# Side-chain recognition of an IS6 family transposase by an antibody Fv

The target is an IS6 family transposase from the Bacillus cereus group, possibly a single domain of it.

Target sequence: MKYFKGNQFKQNIILIAVGYYCRFSLSYRDVSETLKECGVSVHPTTVIHWVHEYGNLIYQMWKKKDKSTDLLGI

Starting Fv, with heavy and light chains each numbered sequentially: VH: QVQLQESGPGLVKPSETLSLTCTVSGGPVRFSVWSWIRQPPGKGLEWIGYIDLFETPNYNPSLKSRVTISVDTAKNQFSLNLNSVTAADTAVYYCARIKVIFTESDTGTRTFSVWGQGTPVTVSS VL: DIVMTQSPLSLPVTPGEPASMSCRSSQSLEDDDGDNFLDWYLQKPGQSPQLLIYLASTRASGVSDRFSGSGSGTNFTLKISRVEAEDVGVYYCMQNYDDLPTFGPGTKVDIK

Predicted structure:
Amino acid sequence: MKYFKGNQFKQNIILIAVGYYCRFSLSYRDVSETLKECGVSVHPTTVIHWVHEYGNLIYQMWKKKDKSTDLLGI
Amino acid sequence: QVQLQESGPGLVKPSETLSLTCTVSGGPVRFSVWSWIRQPPGKGLEWIGYIDLFETPNYNPSLKSRVTISVDTAKNQFSLNLNSVTAADTAVYYCARIKVIFTESDTGTRTFSVWGQGTPVTVSS
Amino acid sequence: DIVMTQSPLSLPVTPGEPASMSCRSSQSLEDDDGDNFLDWYLQKPGQSPQLLIYLASTRASGVSDRFSGSGSGTNFTLKISRVEAEDVGVYYCMQNYDDLPTFGPGTKVDIK
């Protein structure tokens, strides 16, 4: 794949974004603003698409307590 | 806003290790993507590597055997170590922040959006 | 590695006139969505590089609309509609299509 070839990088950003939305009950705009502080420019509409496309998968991964939750500072 | 400042010795002997530090101000070093780039005298730019949001490095294959990039969250810094230097490693070294931009088509790109002022390093006997 | 080339390597310009420079890549920088992964940077004398254009044609925040980028695939152009004295410096293109960013050799823009 293009910019994220070989890659965990885009998936990790999506995981963080969906995680913030689901865990902290943030709005899509709040998630977008949080990511901006991390140097990630993403429109709230894109966050909506990520939640809709990946939300259930990521929620099930979170229930299983994987390594990605350590990076969110849990 | 985020500002970057390189520091380290300006002179390094051949075969030794070049160690540089980038001090980050105006924001935390954690959860960002940081890069080193260099520019030999009178020449163009060469990317050295980056360290991602999860502190996983990715290095230029031409330098990979000699380079280490790391983050120190306590000091709000990230660093470059380049082993076994030669005269070919003489350059101005820049630290930079990578900004990740997702378009409406869900295309992500990475840009070098913020640069330090650069620090000259000479490798000489 | 994706090799980047630029022409001309030296571009003398006259203030008030347009200027144009080219960048070519050894492989297509265009993805399946039609996005082209090409940046332009300006390094003014004695300064660090600064981002001008990303994704071939999108101006970075704060960059004058005198600058425009175009092109696709392997062939890209940066244009300055009216050159100003502050535009002096070296212009680098860079590809970020793969996970090994590579820069062109630069086009040095000087006032005649």

Every structure and outcome here is computed, and none has been confirmed by experiment.

## Design 1

Swapping heavy Arg30 to Lys in CDR-H1 and heavy Leu53 to Ile in CDR-H2 is predicted to be deleterious. The first swap preserves charge and the second hydrophobicity. Neither this variant nor the starting sequence settles into a reliable binding mode, so contacts cannot explain the difference. The starting sequence remains the working design.

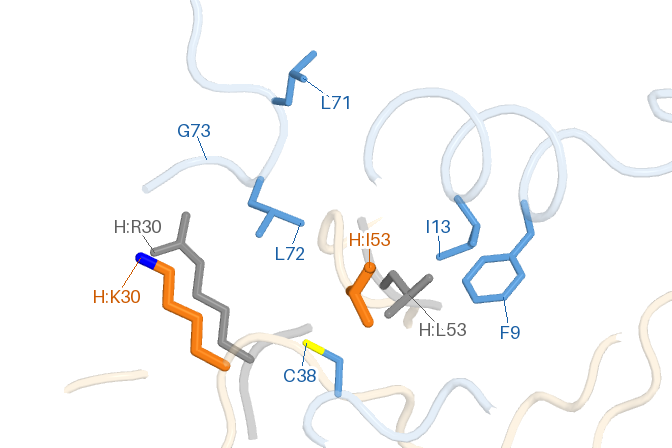
Heavy Arg30 to Lys and Leu53 to Ile with target Phe9, Ile13, Cys38 and Leu72, showing old side chains in gray, new ones in orange and target residues in blue. Here and below, any dashes link polar atoms that lie close in one sampled model; some don't hold up in repeat predictions, and the text doesn't count them.

## Design 2

Heavy Arg110 to Leu, in CDR-H3, scores above the starting sequence and becomes the working design. A defined complex emerges, with the leucine against target Phe9 and Lys10. In this setting, a neutral aliphatic side chain plausibly suits the aromatic ring and the lysine's hydrocarbon stem, while removing a positive charge near the lysine's tip.

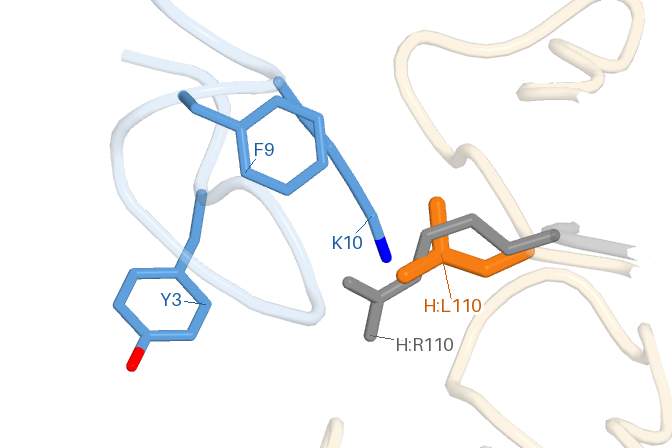
Heavy Arg110 to Leu with target Tyr3, Phe9 and Lys10.

## Design 3

Heavy Ile101 to Ser in CDR-H3, combined with light Tyr97 to Trp in CDR-L3, underperforms the working design in silico. The binding mode becomes uncertain. The isoleucine had rested on target Ser41, while the tyrosine lay against target Lys5 with a backbone hydrogen bond to it. Lost nonpolar surface or added ring bulk could be responsible.

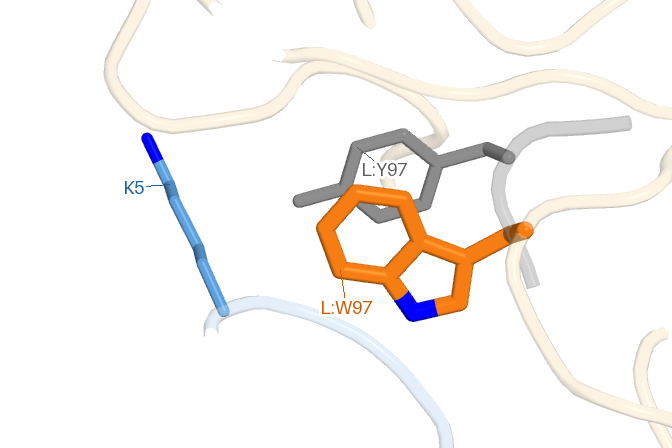
Light Tyr97 to Trp with target Lys5.

## Design 4

Swapping heavy Leu53 to Phe and heavy Phe102 to Leu is computed to be strongly unfavorable, and no dependable pose remains. Leu53 had covered target Phe9 and Ile13. Phe102, in CDR-H3, had nestled among target Lys10, Ile13, Ile14, Val40, Val42 and Trp50, pairing its backbone with target Ser41. Leucine may fill that hydrophobic site less well than a flat ring, though crowding at heavy 53 is also possible.

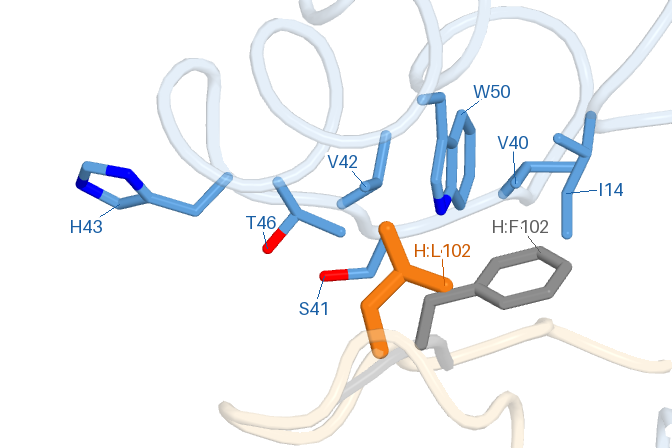
Heavy Phe102 to Leu, laid onto the earlier pose, with target Ile14, Val40, Val42 and Trp50.

## Design 5

Heavy Phe102 to Arg with heavy Glu104 to Gly scores far below the working design. The model can no longer place the antibody with confidence. Arginine would bring a charge into the nonpolar site around target Val40, Val42 and Trp50, a likely cost. Glu104 had only grazed target Thr46, but glycine could also loosen CDR-H3.

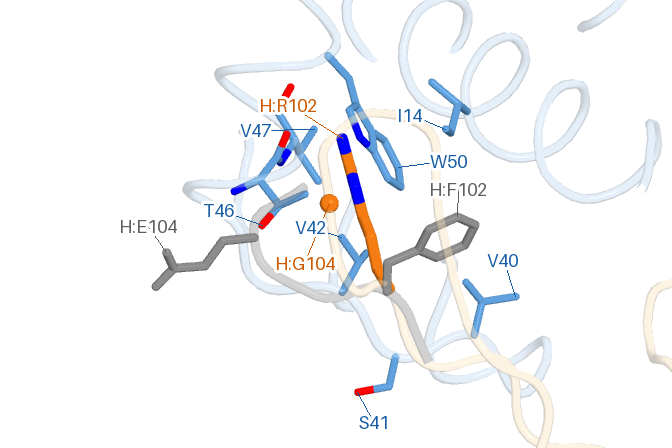
Heavy Phe102 to Arg and Glu104 to Gly, laid onto the earlier pose, with target Val42, Thr46 and Trp50.

## Design 6

Heavy Val100 to Thr, in CDR-H3, is predicted to be deleterious on its own, leaving the complex poorly defined. The valine had contacted target Phe9 and Val40, with backbone hydrogen bonds to target Gly39 and Ser41. Threonine keeps almost the same shape but replaces a methyl with a hydroxyl, which suggests that this spot needs a nonpolar surface.

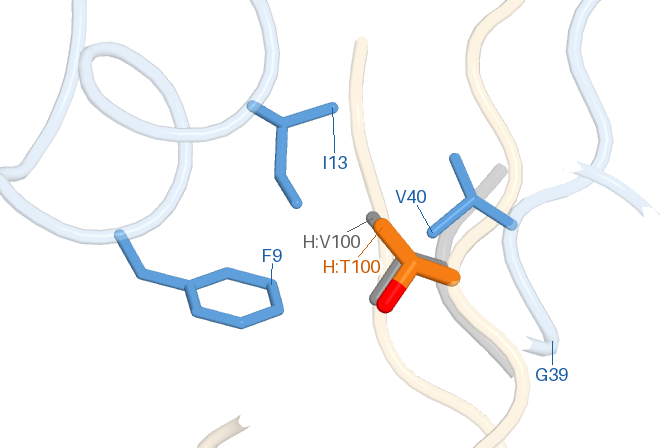
Heavy Val100 to Thr with target Phe9, Ile13, Gly39 and Val40.

## Design 7

Heavy Val100 to Leu, together with light Tyr97 to His, underperforms by a wide margin in silico. No reliable pose survives to show the former contacts with target Phe9, Val40 and Lys5. Leucine is nonpolar but longer than valine, and it lacks the beta branching that favors an extended backbone. Shape may therefore matter at heavy 100, although the histidine could share the blame.

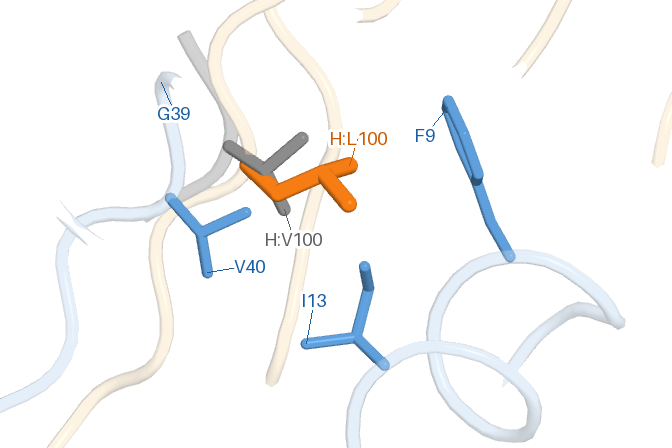
Heavy Val100 to Leu with target Phe9, Ile13, Gly39 and Val40.

## Design 8

The pairing of heavy Ile101 to Leu and light Tyr97 to Arg is predicted to be neutral, and the working design stands. Leucine rests on target Ser41 as isoleucine did, whereas arginine gives up the tyrosine's hold on target Lys5. Elsewhere, heavy Asp106 meets target Tyr54, and light Asp99 leaves target Gly6. The Lys5 contact appears dispensable.

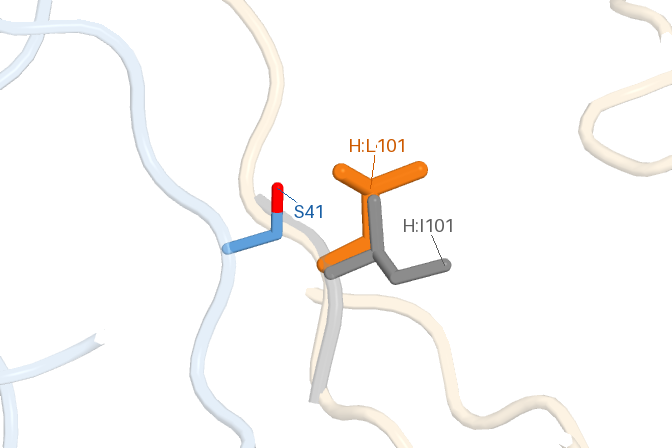
Heavy Ile101 to Leu with target Ser41.

## Design 9

Swapping heavy Ser32 to Gly and heavy Leu53 to Asn is computed to be highly unfavorable, with no clear binding mode. The serine, in CDR-H1, had only brushed target Cys38, whereas the leucine lay on target Phe9 and Ile13. An amide is probably a poor partner for that hydrophobic helix face, though added flexibility from glycine may contribute.

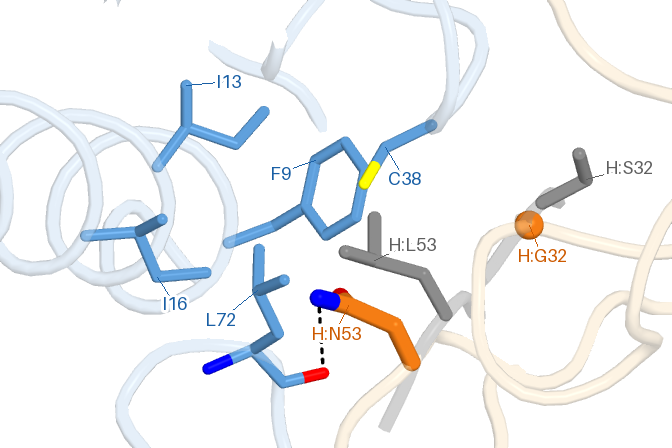
Heavy Leu53 to Asn and Ser32 to Gly with target Phe9, Ile13, Ile16 and Cys38.

## Design 10

Heavy Phe102 to Gln with light Tyr97 to Asp scores far below the working design, and the pose is unresolved. Glutamine offers a flexible, polar side chain where the ring had met target Val40, Val42 and Trp50. Aspartate removes the ring beside target Lys5. Since Design 8 tolerates losing that light-chain contact, heavy 102 is the likelier cause.

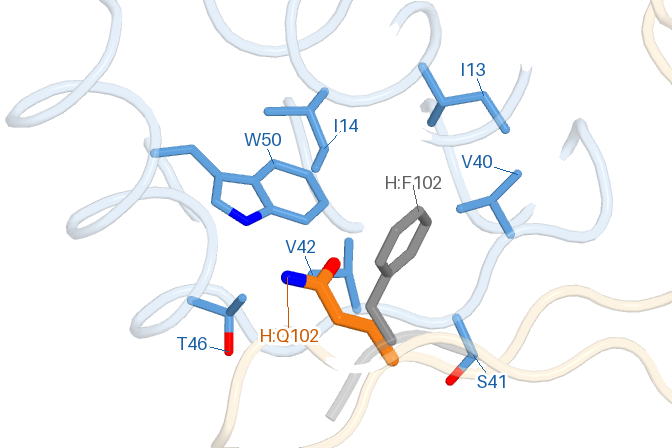
Heavy Phe102 to Gln, laid onto the earlier pose, with target Ile13, Val40, Val42 and Trp50.

## Design 11

Two CDR-L3 swaps, light Tyr97 to Arg and light Pro101 to Phe, are together predicted to be beneficial, and both enter the working design. Neither new residue touches the target consistently. The tyrosine's contact with target Lys5 disappears, as does that of light Asp99 with target Gly6. Contacts do not explain the gain, which may arise indirectly from loop shape or packing between the antibody chains.

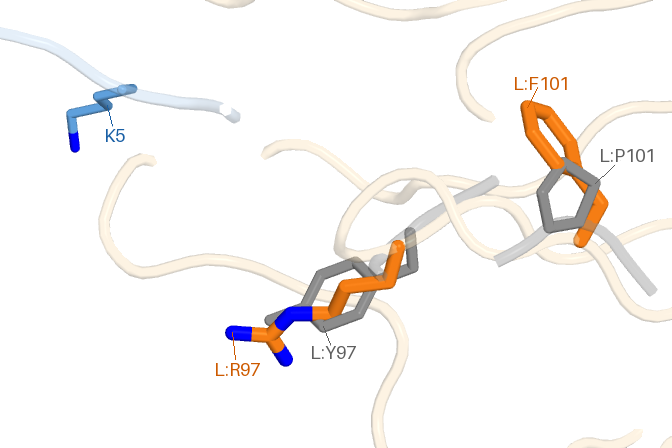
Light Tyr97 to Arg and Pro101 to Phe with target Lys5.

## Design 12

Heavy Val100 to Thr, this time with heavy Gly108 to Glu, is computed to be strongly unfavorable. The antibody loses its defined placement. Gly108, in CDR-H3, had made a backbone hydrogen bond to target Lys10, and Val100 had lain against target Phe9 and Val40. Threonine already carries a predicted cost alone, so this result says little about the glutamate itself.

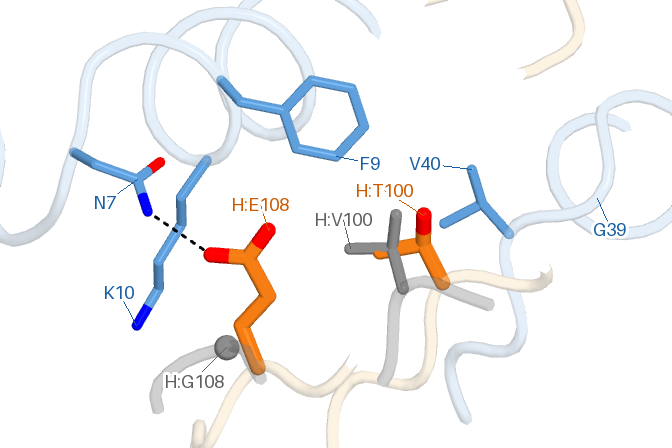
Heavy Val100 to Thr and Gly108 to Glu with target Asn7, Phe9, Lys10 and Val40.

## Design 13

With heavy Phe31 to Leu in CDR-H1 and light Asp99 to Lys in CDR-L3, the design scores far below the working design. Leucine skims target Cys38 much as phenylalanine did. The lysine, however, loses the aspartate's hydrogen bond to target Asn7 and salt bridge with target Lys10, making charge reversal a plausible cause.

The pose also shifts. Heavy Asp106 takes up Lys10 and heavy Ser32 bonds to the backbone of Cys38, but heavy Tyr50 and Phe54 part from target Phe9, and Tyr50 also lets go of Asn7.

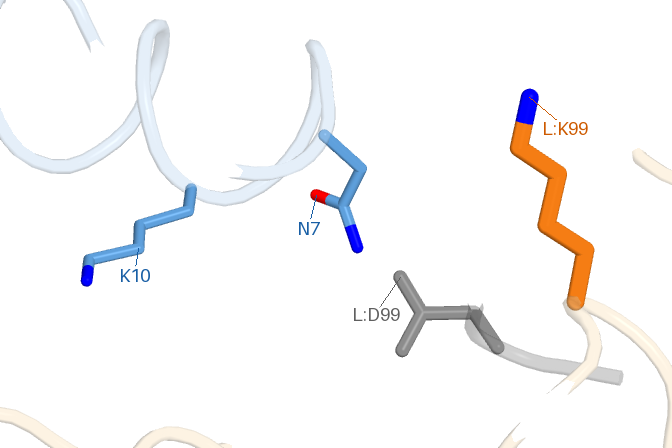
Light Asp99 to Lys with target Asn7 and Lys10.

## Design 14

Heavy Gly108 to Glu with heavy Leu110 to Arg outperforms the working design in silico and replaces it. Glutamate trades glycine's backbone bond to target Lys10 for a hydrogen bond to target Asn7. The restored arginine only grazes target Phe9, where leucine had covered both Phe9 and Lys10.

Heavy Phe31 now settles against target Cys38 and Leu72, and heavy Phe102 reaches Phe9. Heavy Val33 and Tyr50 draw back from Phe9, and Tyr50 releases Asn7. The leucine's advantage in Design 2 thus seems to depend on context, perhaps because the new glutamate offsets the arginine's charge.

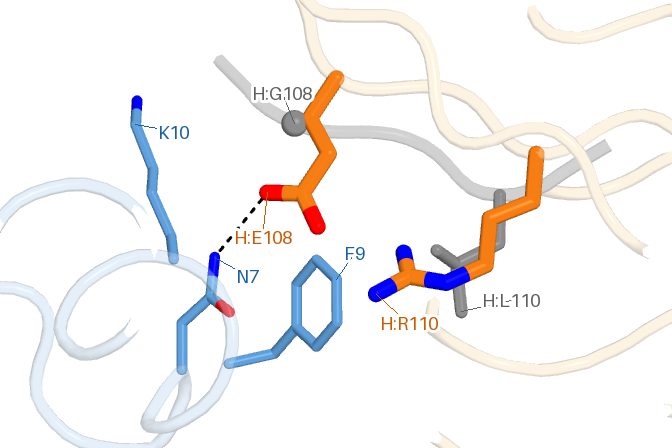
Heavy Gly108 to Glu and Leu110 to Arg with target Asn7, Phe9 and Lys10.

## Design 15

Swapping heavy Val33 to Ile in CDR-H1 and heavy Ser113 to Ala in CDR-H3 is predicted to be deleterious. Isoleucine makes fuller contact with target Phe9 than valine did, and neither residue at heavy 113 engages the target steadily. The contacts leave the decline unexplained, and they show that closer packing need not improve a design.

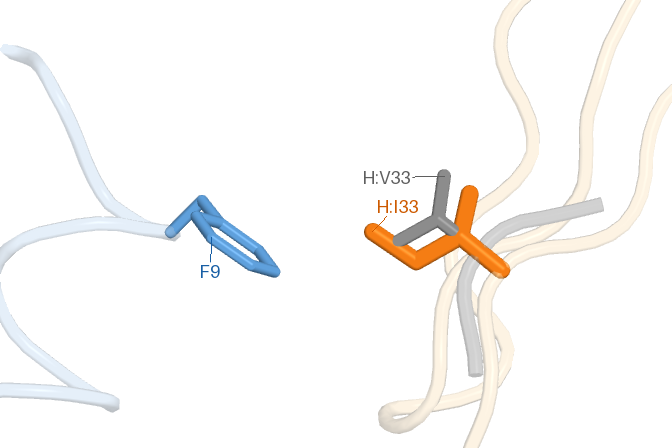
Heavy Val33 to Ile with target Phe9.

## Design 16

Heavy Val33 to Met, alongside heavy Phe54 to Leu in CDR-H2, underperforms markedly in silico. Methionine gains contact with target Phe9. However, the Phe54 ring had spanned target Phe9, Asn12, Ile13 and Ile16, and leucine merely brushes Asn12. Heavy Phe31 also leaves target Cys38 and Leu72. Lost coverage of the helix is the likely cost, although a larger residue at heavy 33 features in the previous decline too.

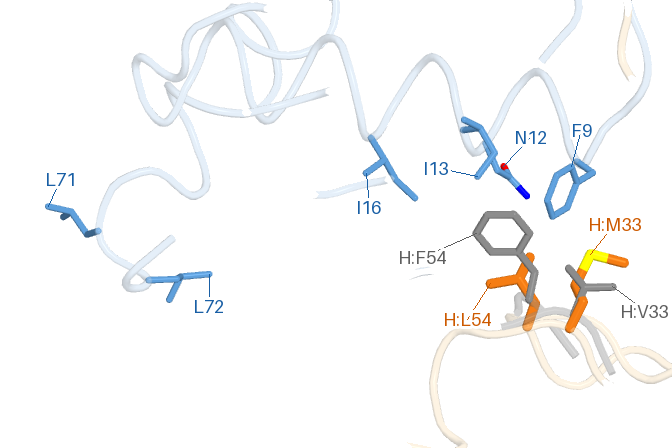
Heavy Phe54 to Leu and Val33 to Met with target Phe9, Asn12, Ile13 and Ile16.

## Design 17

Heavy Pro28 to Ser in CDR-H1 with heavy Phe102 to Tyr is computed to be favorable, and both swaps join the working design. Position 28 makes no lasting target contact before or after. Tyrosine retains the packing with target Lys10, Val40, Val42 and Trp50 and the backbone bonds to target Ser41 and His43. It loses contact with target Phe9, which heavy Val33 regains. The site evidently accommodates a hydroxyl-bearing ring, but the gain cannot be assigned to either swap.

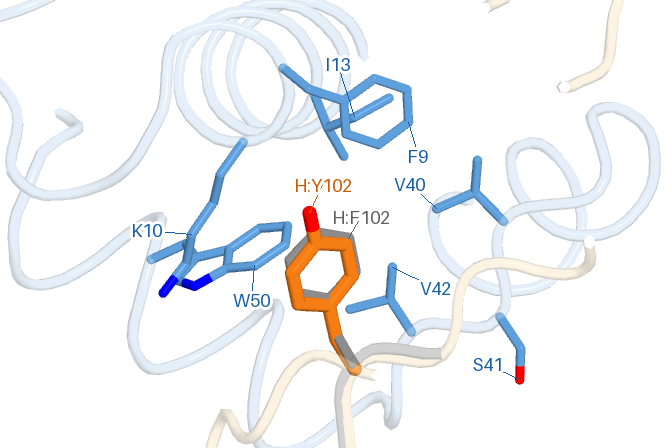
Heavy Phe102 to Tyr with target Phe9, Lys10, Val40, Val42 and Trp50.

## Design 18

Heavy Leu53 to Ser with heavy Tyr102 to Arg scores far below the working design and yields no trustworthy pose. Serine removes the nonpolar surface that met target Phe9, and arginine replaces the ring lodged by target Val40, Val42 and Trp50. Both swaps put polar groups at hydrophobic contacts, and either could account for the loss.

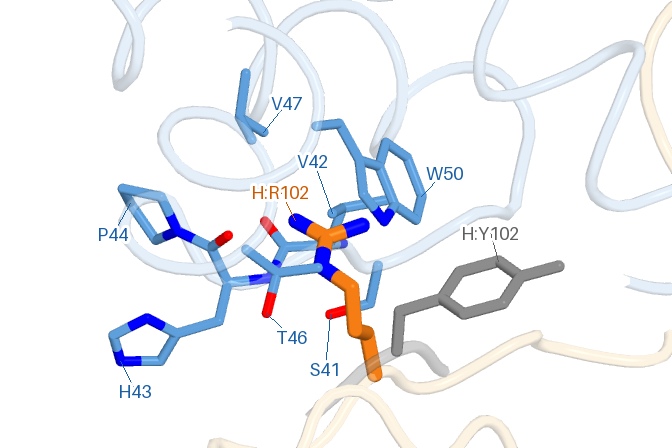
Heavy Tyr102 to Arg, laid onto the earlier pose, with target Val42, His43, Thr46 and Trp50.

## What the predictions favor

Design 17 is the best overall, scoring far above the start with a confidently modelled interface. It carries heavy Pro28 to Ser, Phe102 to Tyr and Gly108 to Glu, plus light Tyr97 to Arg and Pro101 to Phe. Heavy 110 is back to its original arginine.

Final sequence: VH: QVQLQESGPGLVKPSETLSLTCTVSGGSVRFSVWSWIRQPPGKGLEWIGYIDLFETPNYNPSLKSRVTISVDTAKNQFSLNLNSVTAADTAVYYCARIKVIYTESDTETRTFSVWGQGTPVTVSS VL: DIVMTQSPLSLPVTPGEPASMSCRSSQSLEDDDGDNFLDWYLQKPGQSPQLLIYLASTRASGVSDRFSGSGSGTNFTLKISRVEAEDVGVYYCMQNRDDLFTFGPGTKVDIK

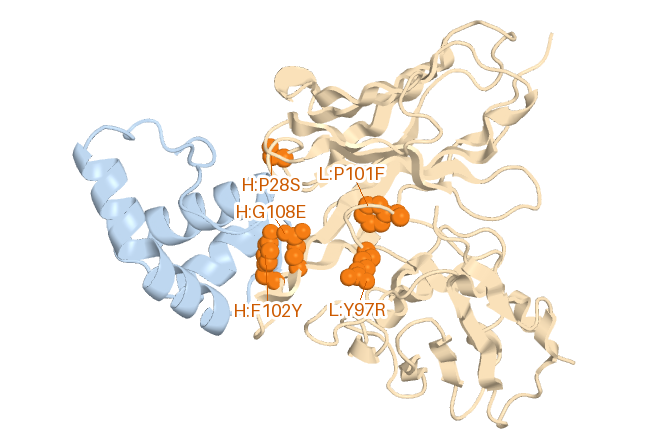
The final complex, with the target in pale blue, the binder in pale orange and side chains that differ from the start as orange spheres.

The heavy chain carries the modelled interface. CDR-H3 pairs with the target's short strand and its flanks, through backbone bonds from heavy Val100 to target Gly39 and Ser41, and from heavy Tyr102 to target Ser41 and His43. The predictions favor compact, nonpolar valine at heavy 100 and an aromatic ring at heavy 102, set against target Val40, Val42 and Trp50.

Target Phe9 is the other focus, surrounded by heavy Val33, Asp52, Leu53, Phe54 and Val100. Here the favored arrangement keeps valine at 33, leucine at 53 and a broad ring at 54 extending to target Ile13 and Ile16. Heavy Phe31 adds nonpolar contact with target Cys38 and Leu72.

Acidic and polar groups complete the site. Heavy Asp106 forms a salt bridge with target Lys10 and a hydrogen bond to target Trp50, and heavy Glu108 bonds to target Asn7. The backbones of heavy Thr103 and Glu104 engage target Thr46, while heavy Arg97 bonds to the backbone of target Glu37.

The predictions disfavor threonine at heavy 100 most directly. With less certainty, because the swaps come in pairs, they also argue against nonaromatic residues at heavy 54 or 102, polar residues at heavy 53, larger side chains at heavy 33 or 100, and a positive charge at light 99.